Mutating a nanobody against a bacterial response regulator

The target is a two-component response regulator from Sandaracinus amylolyticus.

Target sequence: MARLLVAEDYDDFRELLADYLRARGHDVIEARNGAEAVEAARLEHPDAIVMDLMMPVRDGASATRELKSSSATRGIPVVAVTAAAPRGVPAQEICPGCDALVAKPVDFGTLLGTLASLLRS

Starting nanobody, numbered sequentially rather than by an antibody scheme: QVQLVESGGGLVQAGGSLRLSCAASGFISKNDIDYWYRQAPGKEREWVAAIIRADGFTRYADSVKGRFTISRDNAKNTVYLQMNSLKPEDTAVYYCNVEEWTASDRRVKYWGQGTQVTVSA

Here is the predicted structure of the unmutated complex.
């Protein structure tokens, strides 16, 4: 069981993903944009973040840079979700600071495996 | 070039049942989520149900829980909505929906033409 932060601007998908993760025993905090994600990470201290890179108000790459610039939050693993994740391209080339990438459309099995791997370290 | 065709709507008495179908053709992204929405006259389109293709996880709007069941036949590339215990409040045009993302990581929704469901008292 982990506390996860899910940042996604599209309500229907965010709520589906959140309930999916809760059904697997996780506690889930939801954010609708990168600004909410940074605030929630600071206040709630999640064990990992699922960050959609394309969001209004503040995008996920910008949010990740801020999180990784602060000693309070830089240790939180960030899984980026993006349509621009070509096979074999390292996370650092697409989202500097992100610990892993998951391509859109999201394969939920892959997302769970990625989160499990990051949470074990 | 995705085409979605809803069918199975009609006129039914309260308490009756209908099964809606949504057949998809054209290019379809892997790992899609299938959604059903509905729109009653003069109201905003509202989400009804979702299913994750990979493992069949489902989520429903509170107003339809226990009465509606979403399912998918992978061999036919078709999603269904079994609607039982229908009420006049369920009267609406029902739409299926799939999402894709552009190369610039923008969400694009594909909608069908809709199928009319009318529930008489």
């Amino acid at each position: 069981m982990a506390r996860l932060l899910v940042a996604e601007d599209y309500d229907d998908f965010r709520e589906l993903l959140a309930d999916y993760l809760r059904a697997r025993g996780h506690d889930v905090i939801e954010a609708r944009n990168g600004a909410e994600a940074v605030e929630a990470a600071r206040l709630e201290h999640p064990d990992a973040i699922v960050m959609d890179l394309m969001m209004p108000v503040r995008d996920g790459a910008s949010a990740t840079r801020e999180l990784k610039s602060s000693s309070a939050t830089r240790g939180i693993p960030v899984v980026a979700v993006t349509a621009a994740a070509p096979r074999g391209v390292p996370a650092q080339e697409i989202c500097p600071g992100c610990d892993a990438l998951v391509a859109k459309p999201v394969d939920f099995g892959t997302l769970l495996g990625t989160l499990a791997s990051l949470l074990r370290s | 070039q995705v085409q979605l065709v809803e069918s199975g709507g009609g006129l039914v008495q309260a308490g009756g049942s209908l099964r809606l179908s949504c057949a998809a053709s054209g290019f379809i992204s892997k790992n899609d989520i299938d959604y059903w929405y509905r729109q009653a006259p003069g109201k905003e389109r509202e989400w009804v149900a979702a299913i994750i293709r990979a493992d069949g996880f489902t989520r429903y709007a509170d107003s339809v829980k226990g009465r509606f069941t979403i399912s998918r036949d992978n061999a036919k590339n078709t999603v269904y909505l079994q609607m039982n215990s229908l009420k006049p409040e369920d009267t609406a045009v029902y739409y299926c929906n799939v999402e894709e993302w552009t190369a610039s990581d923008r969400r694009v929704k594909y909608w069908g033409q809709g199928t009319q469901v009318t529930v008489s008292a």

Every structure and binding effect here is computed, not measured.

The binder with D32R, Y35F and F57N is predicted to fall far short of the starting design, our first working design. In that design, Phe57 in CDR2 lies against the target's helical residues Leu16, Asp19, Tyr20 and Ala23, while Asp32 and Tyr35 in CDR1 only graze the target. A small polar asparagine probably covers that helix poorly, but the mutant cannot be placed reliably, and no single mutation can be blamed.

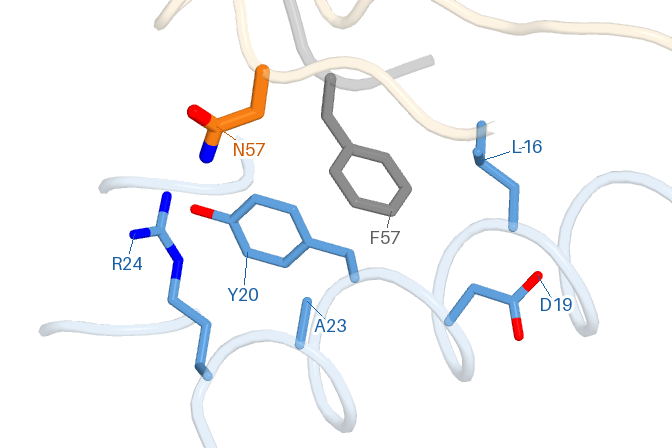
F57N beside target Leu16, Asp19, Tyr20, Ala23 and Arg24, with the old side chain gray, the new one orange and target residues blue. Here and below, any dashes link polar atoms that lie close in one sampled model; only those that persist from model to model count as bonds in the text.

Taken together, N31E, F57L and W101Y appear to disfavor binding strongly in the prediction. Besides replacing the Phe57 ring, they alter binder Asn31, which touches target Pro105 and Asp107, and binder Trp101, which rests on target Lys104 and Pro105. A glutamate near Asp107 could be repelled, though there is no dependable structure to check.

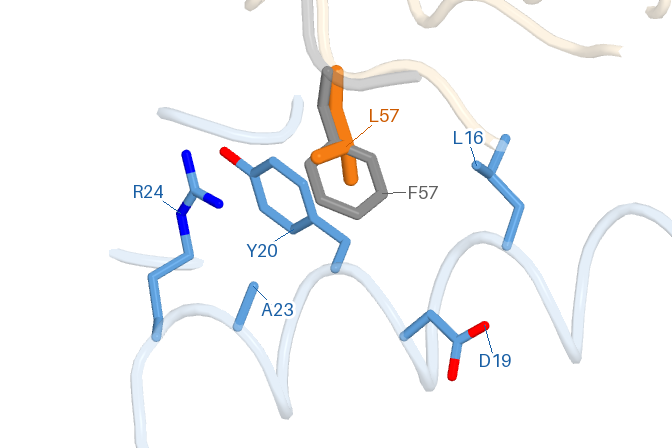
F57L, overlaid on the earlier design's pose, with target Leu16, Asp19, Tyr20 and Ala23.

Under Y35E, the interface is expected to become weaker. Binder Tyr35 brushes target Tyr10, Asp12, Phe13 and Leu16, whereas glutamate brings a negative charge close to Asp12, a likely source of repulsion. Binder Tyr37 also loses its hydrogen bond to Tyr10, and new CDR3 contacts with target Asp9 and Tyr10 apparently do not compensate.

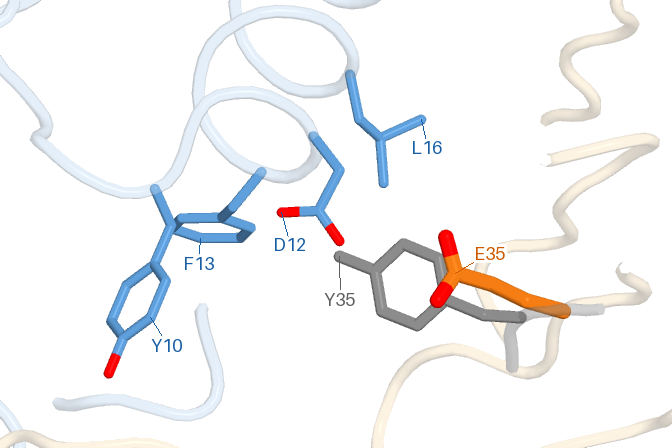
Y35E with target Tyr10, Asp12, Phe13 and Leu16.

D32E, F57H and W101R leave the nanobody a far weaker predicted binder, with no trustworthy pose. Histidine is more polar than the phenylalanine that covered target Leu16, and arginine replaces a ring beside target Lys104 with a like charge. Either could hurt. Every mutant so far that replaces Phe57 fares very badly, but each carries other mutations too.

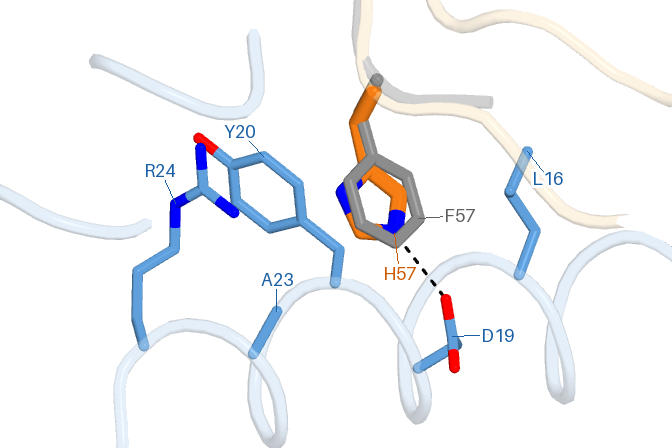
F57H with target Leu16, Asp19, Tyr20 and Ala23.

The computed outcome of K109Q is a gain in binding. Binder Lys109 in CDR3 leans on target Tyr10 and hydrogen-bonds to it, and glutamine keeps the bond without the charge. Binder Arg107 also no longer sits close to target Lys104, so reduced repulsion may explain the gain. K109Q joins the working design.

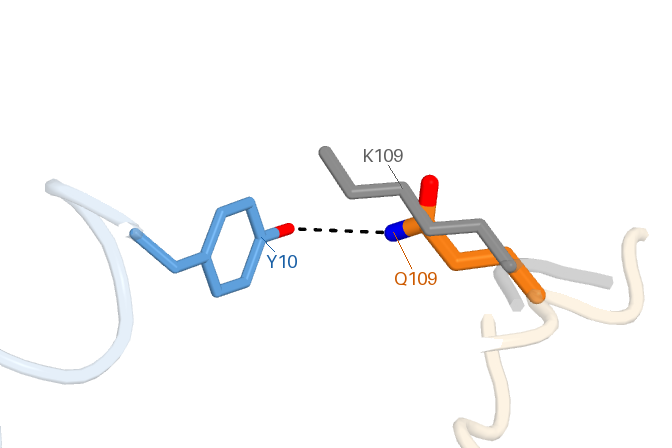
K109Q with target Tyr10.

The binder with I52P is predicted to underperform the working design by a wide margin. Ile52 in CDR2 nestles against target Leu16, Tyr20 and Phe108, and the mutant has no reliable placement. Proline lacks a backbone NH and restricts the chain, so it may distort CDR2 as well as give up hydrophobic contact.

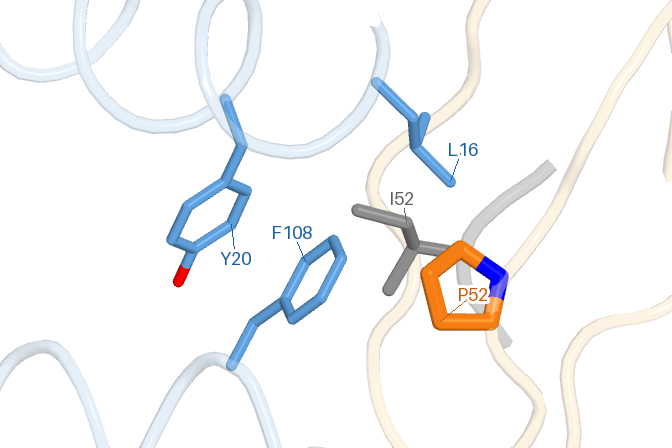
I52P with target Leu16, Tyr20 and Phe108.

As a group, N31I, R59Y and R107I appear to disfavor computed binding heavily. In the working design, Arg59 forms salt bridges with target Glu15 and Asp19, Arg107 lies against target Tyr10, and Asn31 only skims target Pro105. Removing arginines from an acidic surface is a plausible cost, but the mutant's pose is too uncertain to confirm it.

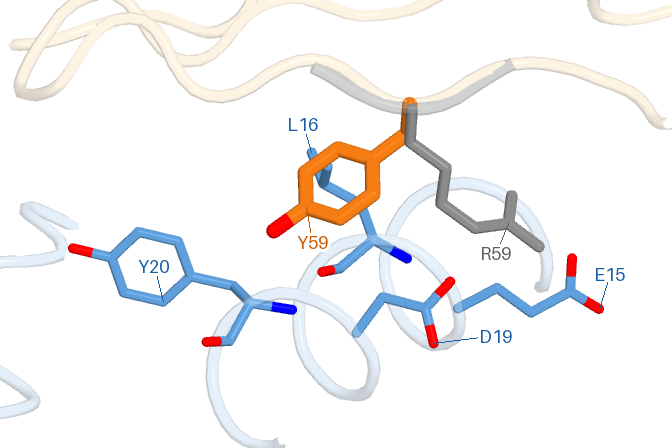
R59Y, overlaid on the earlier design's pose, with target Glu15, Leu16, Asp19 and Tyr20.

Under I33V, the modelled interface becomes neither clearly stronger nor weaker. Ile33 in CDR1 reaches target Phe13, Leu16 and Phe108, while valine, one carbon smaller, reaches only Leu16. The extra reach seems to add little, a reminder that contacts are not equally valuable. The working design keeps isoleucine.

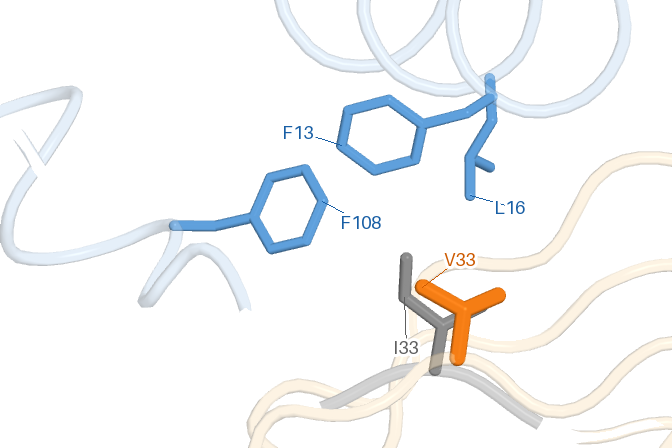
I33V with target Phe13, Leu16 and Phe108.

A54K makes the nanobody a stronger predicted binder. Ala54 in CDR2 has no lasting contact with the target, but the long, positive lysine reaches Asp107 in a target loop and forms a salt bridge. The gain probably comes from giving an idle position a complementary charge, and the mutation is carried forward.

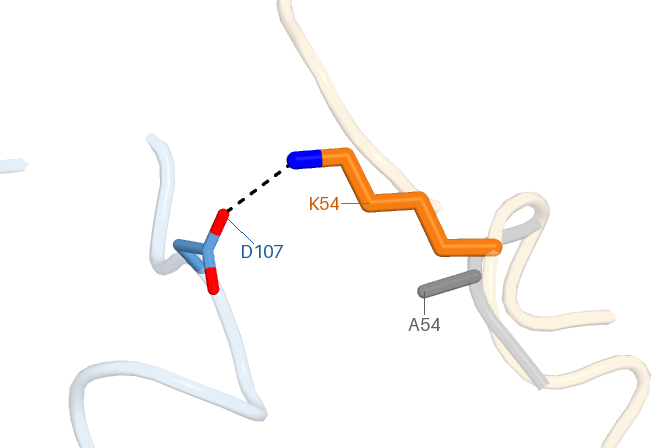
A54K with target Asp107.

The predicted result of D34I, I52V and E99Q is a gain in binding. In CDR3, Glu99 hardly meets target Tyr10, whereas glutamine sits against it and forms a hydrogen bond. Binder Val52 keeps target Phe108 but lets go of Leu16 and Tyr20, and binder position 34 makes no steady contact before or after.

Elsewhere, binder Asn31 gains a hydrogen bond to the backbone of target Pro105 and touches Val106 and Asp107, while binder Asp55 loses its salt bridge to target Arg24. Shedding negative charge near an acidic surface may help, but the credit cannot be divided. All three mutations enter the working design.

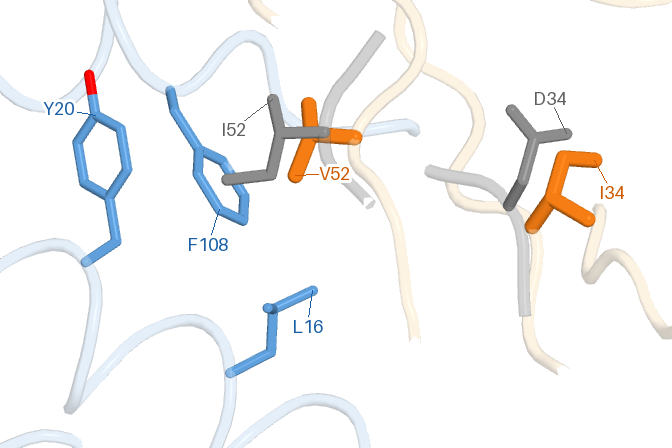
I52V and D34I with target Leu16, Tyr20 and Phe108.

The binder with N31R is expected to underperform the working design. Asparagine fits against the target loop from Pro105 to Asp107 and bonds to its backbone. Arginine might seem a natural partner for Asp107, yet it finds no stable contact. Here a short hydrogen-bonding side chain seems to be worth more than an opposite charge.

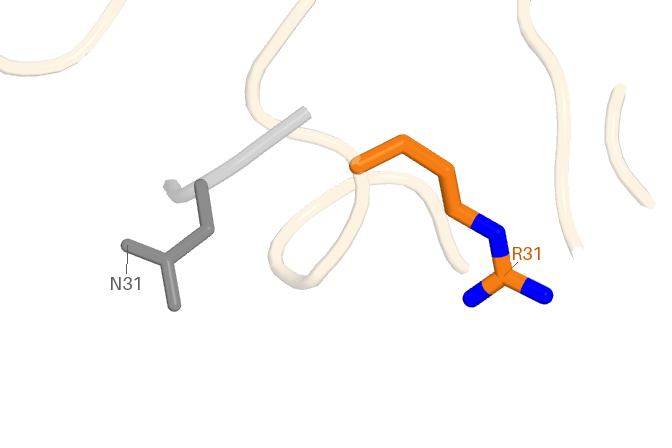
N31R, with the old binder overlaid on the new pose.

Taken on its own, D105L appears to disfavor binding in the model. Binder Asp105 in CDR3 touches target Met54, hydrogen-bonds to Thr82 and the backbone of Ala83, and forms a salt bridge with Lys104. Leucine merely rests against Ala83 and Ala84. It removes a like-charge approach to target Asp52, but the lost polar network probably matters more.

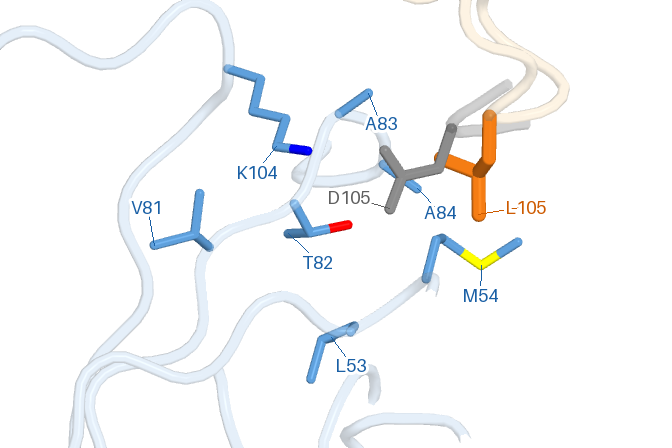
D105L with target Met54, Thr82, Ala83, Ala84 and Lys104.

Under D55R, the interface is predicted to become far weaker. Asp55 in CDR2 now only grazes target Tyr20, but arginine puts a positive charge near target Arg24. Binder Asn31 also loses its hold on target Pro105 and Val106. Repulsion may shift the binder, so even a position with little contact can matter through its charge.

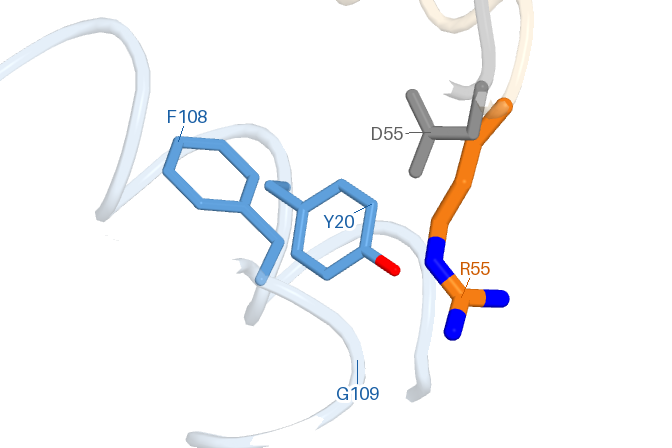
D55R with target Tyr20, Phe108 and Gly109.

R59Y alone leaves the nanobody a much weaker binder in the prediction. Tyrosine still lies along target Glu15, Leu16 and Asp19 and hydrogen-bonds to Glu15, but the salt bridges are gone, as is binder Asn31's bond to the target backbone. With this mutation now isolated, we can infer that covering this acidic helix is no substitute for pairing with its charges.

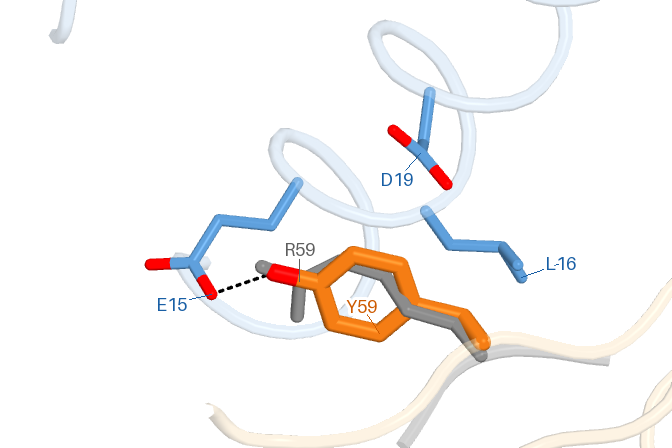
R59Y with target Glu15, Leu16 and Asp19.

The computed outcome of Y35N is a large loss of binding. Binder Tyr35 now presses against target Asp12, while the shorter asparagine makes no steady contact. Binder Asn31 again loses its backbone bond, although Asp55 regains target Arg24. Together with Y35E, this suggests that the ring's bulk helps seat the binder.

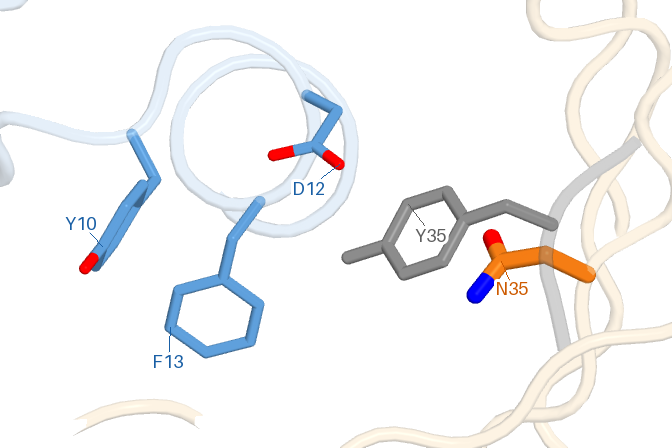
Y35N with target Tyr10, Asp12 and Phe13.

The binder with D105S is predicted to trail the working design. Serine retains contact with target Met54, but loses the hydrogen bonds to Thr82 and Ala83 and the salt bridge to Lys104. Polarity alone does not seem to be enough at this site.

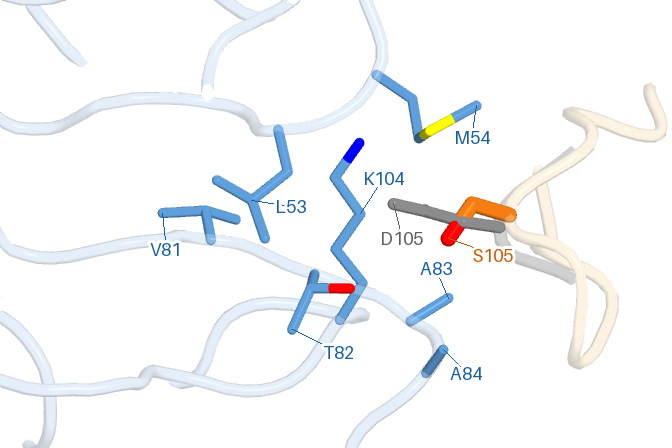
D105S with target Met54, Thr82, Ala83 and Lys104.

By itself, D105E appears to disfavor modelled binding. Glutamate reproduces the aspartate's interactions with target Met54, Thr82, Ala83 and Lys104, and likewise sits near target Asp52, so the contacts do not explain the loss. Perhaps the longer side chain is harder to hold in place.

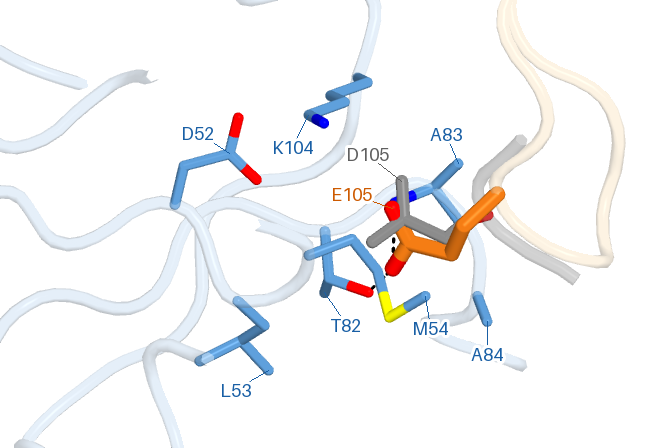
D105E with target Asp52, Met54, Thr82, Ala83 and Lys104.

The best design overall carries D34I, I52V, A54K, E99Q and K109Q. Its interface is modelled with confidence, and it is predicted to bind far better than the start.

Final sequence: QVQLVESGGGLVQAGGSLRLSCAASGFISKNDIIYWYRQAPGKEREWVAAIVRKDGFTRYADSVKGRFTISRDNAKNTVYLQMNSLKPEDTAVYYCNVQEWTASDRRVQYWGQGTQVTVSA

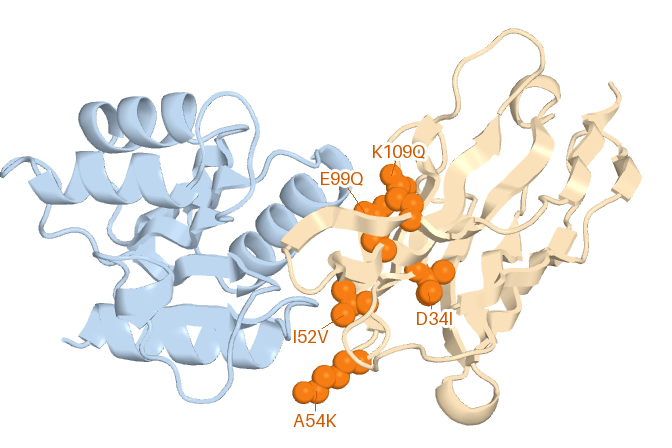
The final complex, with the target pale blue, the binder pale orange and side chains that differ from the start as orange spheres.

For this target, the predictions favor matching charge locally. On the binder, that means Arg59 facing target Glu15 and Asp19, Lys54 facing target Asp107, and Asp105 beside target Thr82, Ala83 and Lys104. They favor neutral hydrogen-bonding side chains elsewhere: Asn31 against the target's Pro105 loop, glutamine at 109, and possibly Gln99 against target Tyr10. Binder position 35 does best with tyrosine, position 33 accepts isoleucine or valine against target Leu16, and position 52 reaches target Phe108 with either. Binder Phe57 and Trp101 look worth keeping, though neither is tested alone.

The predictions argue against a negative charge at binder position 35, a positive one at 55, arginine at 31 and proline at 52. They also disfavor shrinking Tyr35, neutralizing Arg59, or replacing Asp105, even with glutamate.